Designing a minibinder against IscA

A phenylalanine is the lone aromatic residue in a largely hydrophobic site on IscA, an iron-binding protein of Fe-S cluster assembly from Actinomycetes. A 78-residue minibinder is modelled against this site. All structures and effects on binding described here are computed, not measured.

Target sequence: MLTLTQTAAAVIRDIEGRSDLPTGTGVRIAANADGGLDLELRPAPEAGDQVVDDAGAVLFLEADAAAMLDDKELDAAVDPAGSVRFAVTEQEQDGRPSDNGRPH

Starting binder sequence: NPNRPRGVAIRIRLRPTKDGETLYVTLWVTVDGERRRFRMVLRAPKGFKFTAFDMLAIFLSLLYLTAQIIYAVRRLRQ

In silico complex, binder last:
């Protein structure tokens, strides 16, 4: 299951709070037909979504997206200029060496 | 919710090319029923391709930036 670092959770909570959306709003992530991703702020999950709720940071993962992000960790960093960047890494126990490289 | 604007929605779509070297980005922003669409094109550095993980990181970074801009604009309109 996807996990969030403390920093990533805080930034996602900030995003969700700034939108003035109802309580329970989350970021929905779905795979699209072009091999890419769709992202949308939604007030509730769709049927079958995996719900990640980590200290109030809420993500709704469509089934294909949930599989893609299984055993991953979402991190965020703030650079000296105040910009936020996100990164996805393997969870420590997810290390299967041949399968953990970037797809080419 | 008598004093709050309604309809803030953000949707982002990332579409890679088959070779993975170009990423087409579409951003839809709706504020109080007014929808705007923004398009941009990102190119990978030589020798690199956009992965699913790169796309997720780009998604969230862009979402954060857009939310910051919307918040700043709403604050100035007080």
């Amino acid at each position: 299951m996807l996990t969030l670092t403390q920093t990533a959770a805080a930034v996602i909570r900030d995003i969700e709070g700034r939108s003035d959306l109802p309580t329970g709003t989350g970021v929905r992530i779905a795979a699209n037909a072009d091999g890419g991703l769709d992202l949308e702020l939604r007030p509730a999950p769709e049927a079958g979504d995996q719900v990640v709720d980590d200290a109030g940071a809420v993500l709704f993962l469509e089934a294909d997206a949930a599989a893609m992000l299984d055993d991953k960790e979402l991190d965020a960093a703030v650079d000296p200029a105040g910009s936020v960047r996100f990164a996805v890494t393997e969870q420590e126990q997810d290390g299967r060496p041949s399968d953990n490289g970037r797809p080419h | 919710n008598p004093n709050r604007p309604r309809g803030v929605a953000i949707r982002i779509r990332l579409r890679p090319t088959k070779d993975g070297e170009t990423l087409y980005v579409t951003l839809w922003v709706t504020v109080d029923g007014e929808r705007r669409r923004f398009r941009m094109v990102l190119r990978a550095p030589k020798g690199f391709k956009f992965t699913a993980f790169d796309m997720l990181a780009i998604f969230l970074s862009l979402l954060y930036l857009t939310a910051q801009i919307i918040y700043a604009v709403r604050r100035l309109r007080q």

The binder's first strand pairs with the target's backbone at Leu37, Leu39 and Leu41, while its helix lies across Phe86 and the surrounding aliphatic side chains. Every swap is made in the binder. Each design is built on and compared with the working design, the best so far, beginning with the starting sequence.

What happens on swapping arginine 11 to alanine and glutamine 68 to arginine?

Prediction: The pair is predicted to weaken binding greatly. Arg11 rests against target Glu40 and Gln68 hydrogen-bonds to target Arg18, but the variant has no reliable bound arrangement. Losing a positive charge near a glutamate and adding one near an arginine could both be costly.

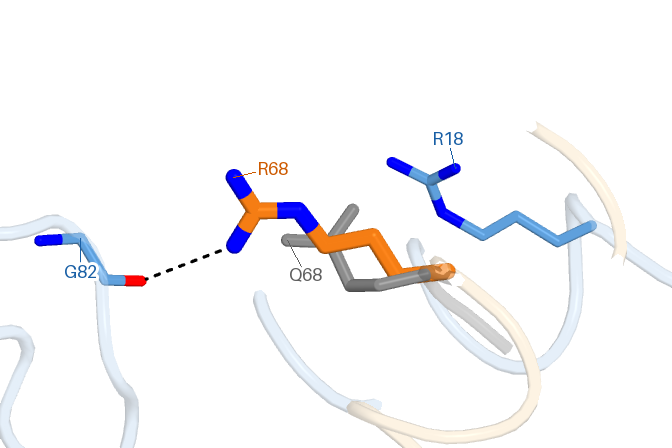
Glutamine 68 to arginine beside target Arg18 and Gly82, with the old side chain gray, the new one orange and target residues blue. Dashes in these pictures mark polar contacts in a single prediction; the text follows the consensus of the predictions, so the two can differ.

How does phenylalanine 50 to glutamine fare?

Prediction: It scores below the working design. This loop residue has no steady target contact to lose, yet the variant cannot be placed with confidence. The contacts do not explain the result.

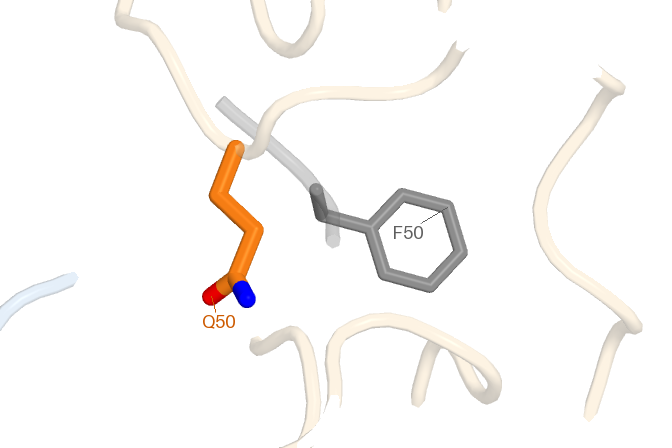
Phenylalanine 50 to glutamine, with no target residue close enough to draw.

What follows from arginine 11 to asparagine, tyrosine 64 to threonine and tyrosine 71 to glutamine?

Prediction: This design is far less likely to bind, by the model. Beforehand, Arg11 meets target Glu40, Tyr64 covers target Val11, Ile15 and Val84, and Tyr71 leans on target Arg18. Afterward, no dependable complex emerges. Poorer cover of the hydrophobic patch may contribute, but no swap is isolated.

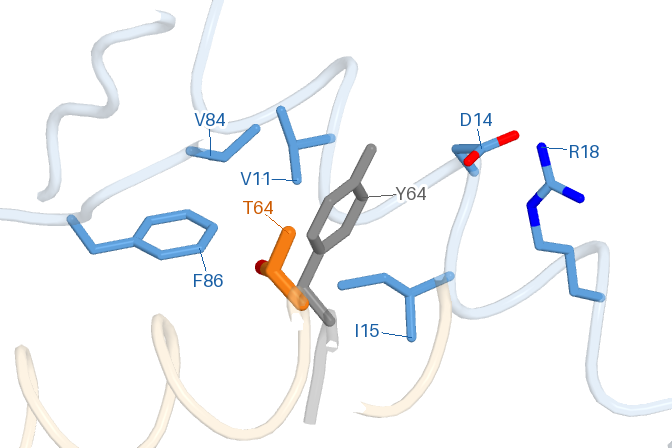
Tyrosine 64 to threonine near target Val11, Ile15, Val84 and Phe86.

What does phenylalanine 59 to tyrosine do?

Prediction: The swap is predicted to be deleterious. Phe59 sits against target Leu39, whereas the tyrosine variant's placement is uncertain. The added hydroxyl may be too bulky or too polar for this spot.

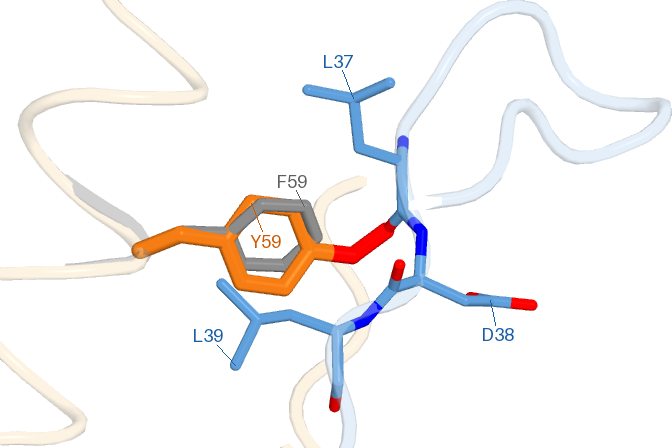
Phenylalanine 59 to tyrosine beside target Leu37, Asp38 and Leu39.

How does phenylalanine 53 to glutamate compare?

Prediction: It is predicted to strengthen binding, and the variant becomes the working design. Both side chains lie against target Lys72 and Val88, but glutamate adds a salt bridge to the lysine. That attraction seems to outweigh repulsion from nearby target Glu90.

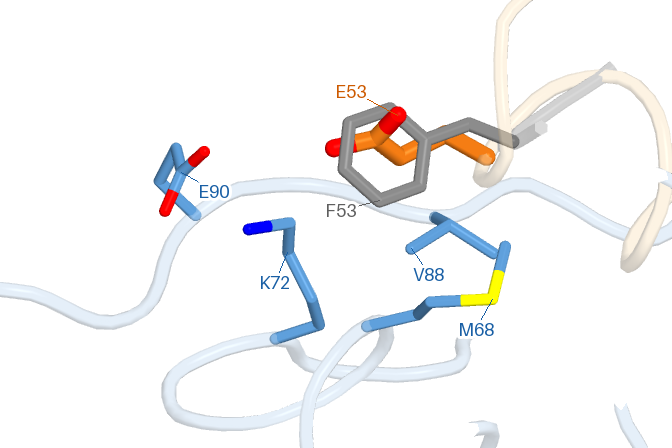
Phenylalanine 53 to glutamate among target Met68, Lys72, Val88 and Glu90.

What comes of isoleucine 10 to histidine, leucine 56 to tyrosine and tyrosine 71 to glutamate?

Prediction: Together they score below the working design. His10 makes a backbone hydrogen bond to target Leu41, which Ile10 only brushes. Leu56 contacts target Leu69, Leu74 and Val88, while Tyr56 keeps Leu69 but shifts toward Ile29, Leu37 and Met68. Glu71 loses tyrosine's light contact with target Arg18, and binder Arg74 loses a salt bridge to target Asp20. The ring at 56 may fit poorly, though the other swaps could share the blame.

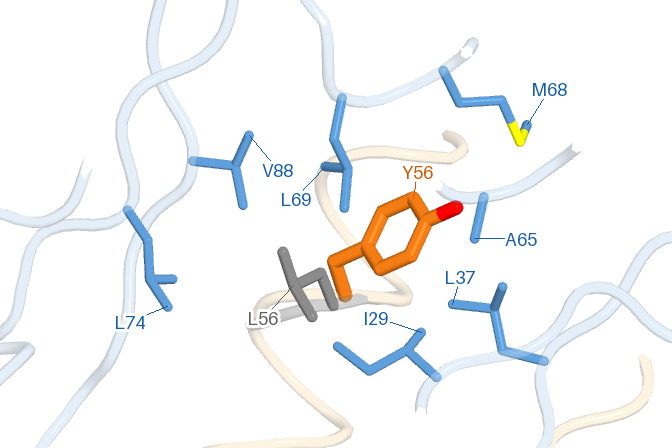
Leucine 56 to tyrosine among target Ile29, Leu37, Met68, Leu69, Leu74 and Val88.

What about isoleucine 10 to leucine, arginine 15 to glutamine and glutamate 53 to aspartate?

Prediction: Binding is predicted to weaken. Position 10 stays in loose contact, Gln15 replaces a salt bridge to target Asp34 with a hydrogen bond, and Asp53 keeps the bridge to target Lys72. Binder Ser61 loses its hydrogen bond to the backbone of target Phe86, and binder Ile12 its packing against target Leu39. Small losses may be adding up.

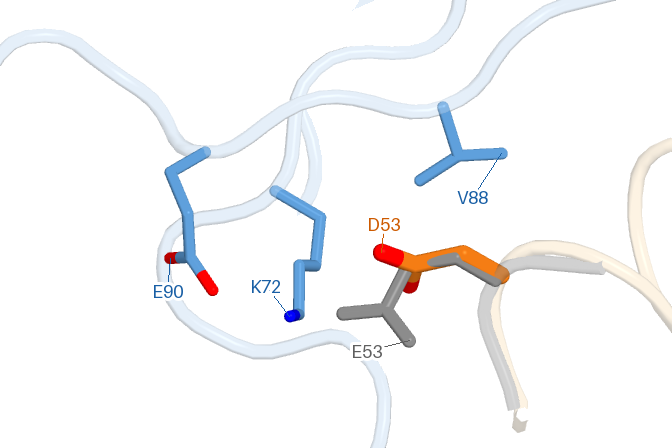
Glutamate 53 to aspartate near target Lys72, Val88 and Glu90.

What is the effect of alanine 52 to serine?

Prediction: The swap is predicted to be neutral and is not kept. Alanine grazes target Leu37 and Met68, and serine settles against Met68, apparently too small a change to matter.

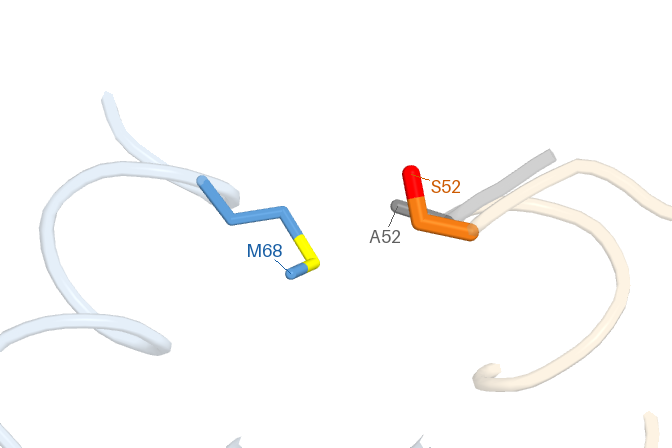
Alanine 52 to serine beside target Met68.

How do phenylalanine 59 to leucine and leucine 60 to phenylalanine fare together?

Prediction: The pair scores far above the working design, and both swaps carry forward. Binder Leu59 retains contact with target Leu37 and Leu39. Where Leu60 meets target Leu74 and Phe86, Phe60 also reaches the target's Ile12, Val27, Ile29 and Leu59. The ring plausibly fills a hydrophobic pocket while its smaller neighbor eases crowding, but neither can take sole credit. The gain comes although binder Arg15 loses its salt bridge to target Asp34.

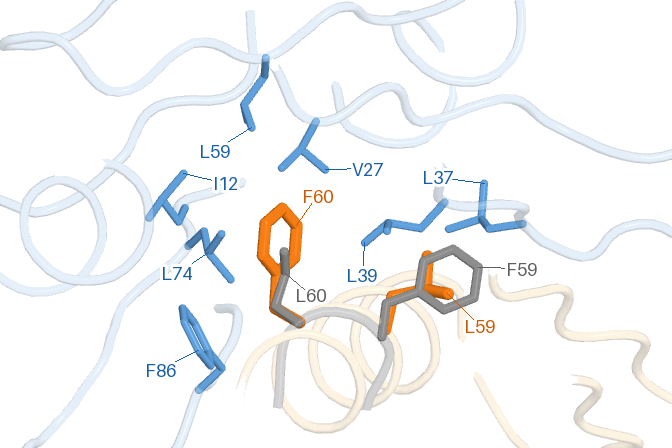
Leucine 60 to phenylalanine and phenylalanine 59 to leucine among target Ile12, Val27, Leu39, Leu74 and Phe86.

What results from methionine 55 to tyrosine and leucine 56 to glycine?

Prediction: The design scores about level, so neither swap stays. Met55 touches target Gly36, and Tyr55 extends to Leu37 and Met68. Gly56 gives up leucine's contacts with target Leu2, Leu69 and Leu74 and scarcely reaches Val88. The gain at one position may offset the loss at the other.

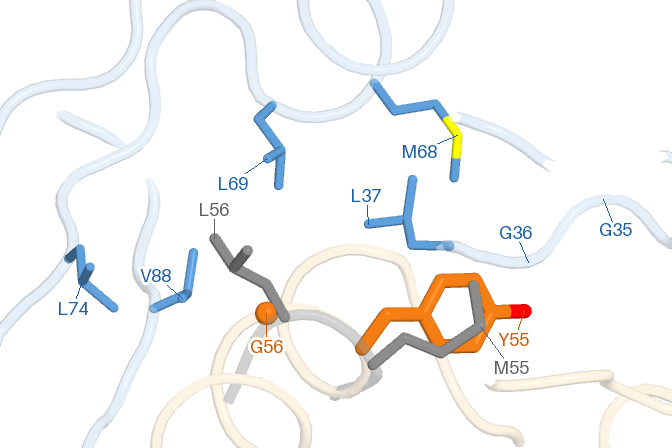
Methionine 55 to tyrosine and leucine 56 to glycine near target Gly36, Leu37, Met68, Leu69 and Val88.

What happens with leucine 14 to tyrosine, leucine 59 to phenylalanine and tyrosine 64 to histidine?

Prediction: The combination is predicted to be strongly deleterious. The backbone at 14 bonds to target Asp34 instead of Asn32 and Leu37, and binder Ile10 switches its pairing from target Leu41 to Leu39. Phe59 adds contact with target Asp38, while His64 loses target Val11. The shifted strand pairing is a plausible cause, though bulk at 59 and polarity at 64 may also matter.

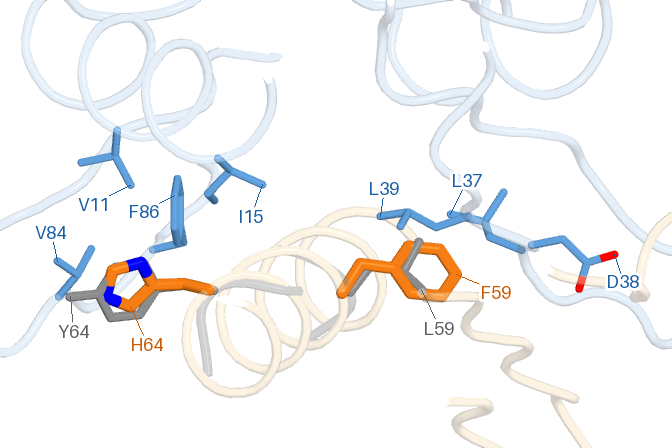
Tyrosine 64 to histidine and leucine 59 to phenylalanine near target Val11, Ile15, Leu37, Leu39 and Val84.

How does tyrosine 64 to valine compare?

Prediction: It is about as likely to bind, by the model, and tyrosine stays. Valine keeps the contacts with target Val11, Ile15 and Val84 and adds Phe86. This patch appears to need a nonpolar surface more than an aromatic ring.

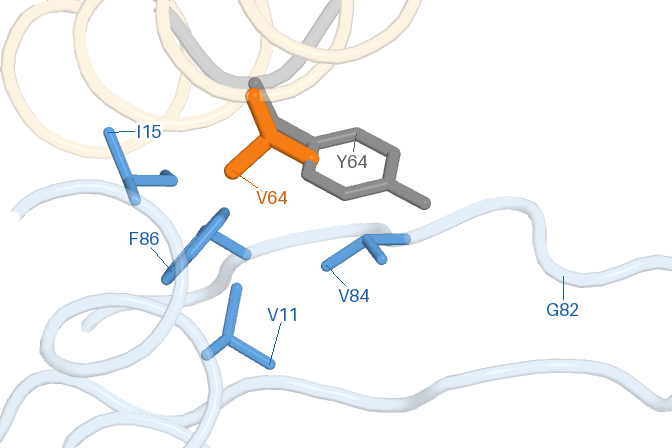
Tyrosine 64 to valine among target Val11, Ile15, Val84 and Phe86.

What do arginine 15 to lysine and serine 61 to alanine do?

Prediction: They are predicted to be neutral and are set aside. Lys15 lies against target Asp34, as arginine does, and forms a salt bridge there. Ser61 and Ala61 both only skim target Phe86 in this comparison. The bridge seems to add little, as is common for charge pairs exposed to water.

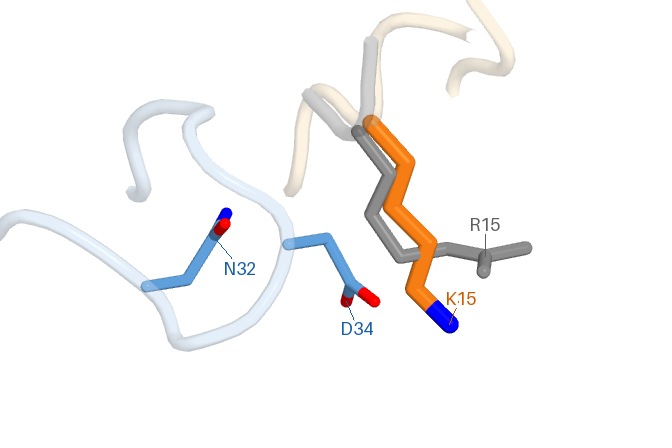
Arginine 15 to lysine beside target Asn32 and Asp34.

What follows from isoleucine 12 to valine?

Prediction: Predicted binding is essentially unchanged, and isoleucine remains. Either residue rests on target Leu39 and pairs with its backbone. Both are beta-branched and suit a strand, which probably explains the tolerance.

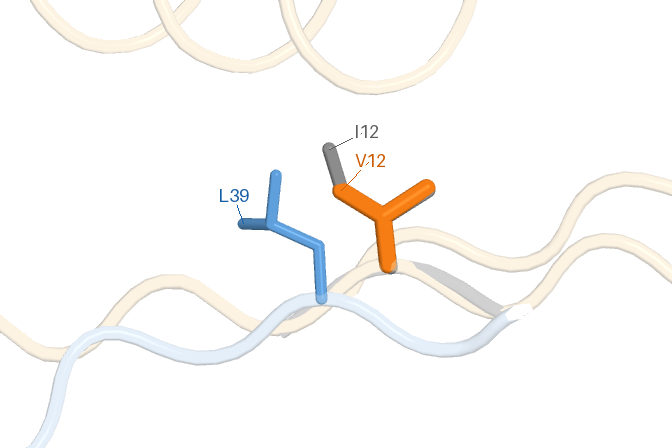
Isoleucine 12 to valine beside target Leu39.

What comes of alanine 52 to valine, alanine 67 to leucine and tyrosine 71 to aspartate?

Prediction: This variant is more likely to bind, by the model, and becomes the working design. Val52, like alanine, makes only glancing contact around target Met68. Leu67 keeps alanine's contact with target Ile15 and reaches Arg18, while Asp71 replaces tyrosine's packing against that arginine with a salt bridge. Binder Val8 also gains a backbone hydrogen bond to target Asp20. These gains may together outweigh the like charges that bring Asp71 near target Asp20 and binder Arg74 near target Arg18.

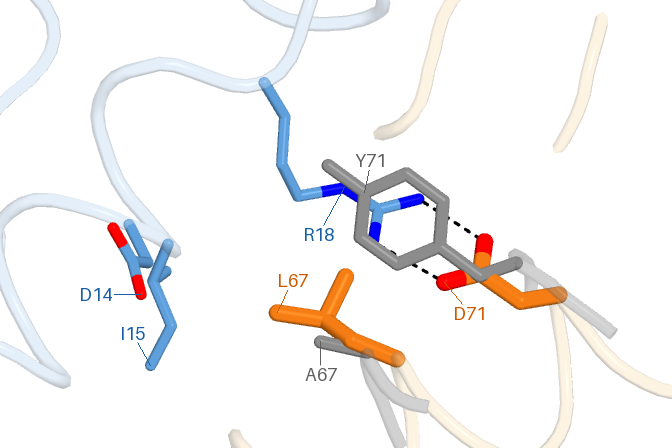
Alanine 67 to leucine and tyrosine 71 to aspartate near target Asp14, Ile15 and Arg18.

What is the effect of proline 16 to valine?

Prediction: It scores about the same, so proline stays. Proline lies over target Gly35 and Gly36, and valine over Gly35 alone, suggesting that the Gly36 contact contributes little.

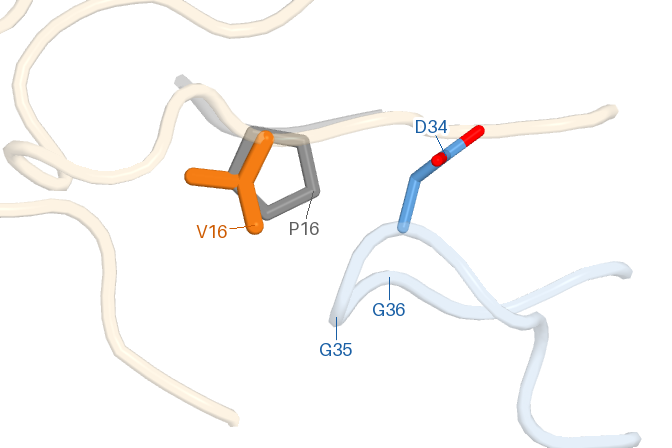
Proline 16 to valine beside target Asp34, Gly35 and Gly36.

How do phenylalanine 48 to glutamate, leucine 59 to alanine and leucine 65 to isoleucine fare?

Prediction: The set is predicted to be neutral and is not adopted. Positions 48 and 65 have no lasting target contact before or after. Ala59 keeps target Leu39 but loses Leu37 and Asp38, while binder Leu56 picks up Leu37. Position 59 apparently needs little bulk.

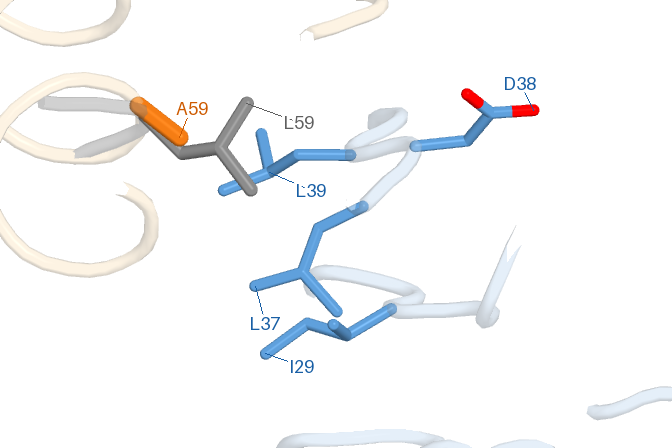
Leucine 59 to alanine near target Ile29, Leu37, Asp38 and Leu39.

What happens with phenylalanine 60 to leucine and serine 61 to asparagine?

Prediction: The pair scores level with the working design, which stands. Leu60 keeps target Leu39, Leu74 and Phe86 but no longer reaches the target's Ile12, Val27, Ile29 or Leu59. Asn61 preserves the hydrogen bond that serine makes here to the backbone of target Phe86, and also packs against that residue. Either asparagine compensates, or the ring at 60 matters less than its contacts suggest.

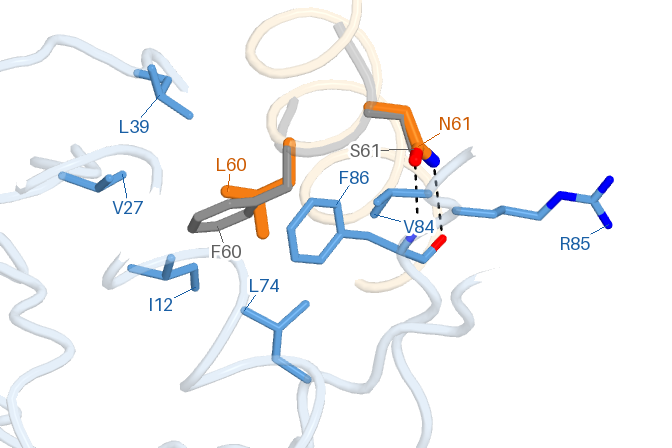
Phenylalanine 60 to leucine and serine 61 to asparagine among target Ile12, Val27, Leu39, Leu74 and Phe86.

The best design overall carries Val52, Glu53, Leu59, Phe60, Leu67 and Asp71. It scores far above the start, and its interface is predicted with confidence.

Final binder sequence: NPNRPRGVAIRIRLRPTKDGETLYVTLWVTVDGERRRFRMVLRAPKGFKFTVEDMLAILFSLLYLTLQIIDAVRRLRQ

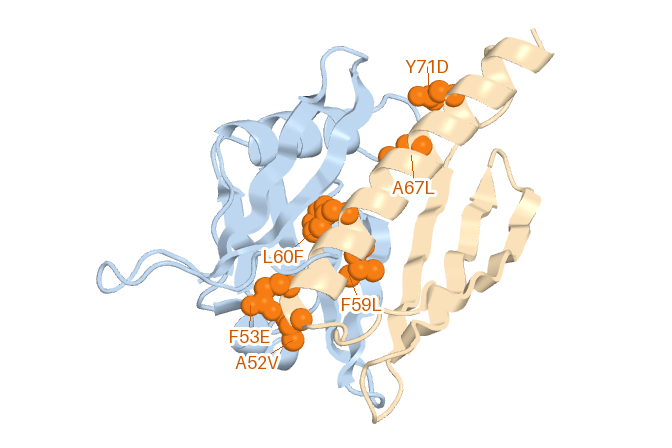
The final complex, with the target pale blue, the binder pale orange and side chains that differ from the start as orange spheres.

The predictions favor a binder whose strand positions 10, 12 and 14 pair with target Leu41, Leu39 and Leu37, with arginines at 11 and 13 facing target Glu40 and Asp38. On the helix, they favor a hydrophobic face: a small or medium aliphatic residue at 59, phenylalanine at 60 (or leucine alongside Asn61), tyrosine or valine at 64, and leucines at 56, 63 and 67, although glycine at 56 is tolerated alongside Tyr55. Acidic residues flank this face. Glutamate at 53, opposite target Lys72, is supported by a single swap, while aspartate at 71, opposite target Arg18, is supported only together with Val52 and Leu67.

The predictions argue against tyrosine at binder position 59 and glutamine at 50. With less certainty, because the swaps come in groups, they also disfavor removing Arg11, placing tyrosine at 56, placing threonine or histidine at 64, and shifting the strand out of its pairing with the target.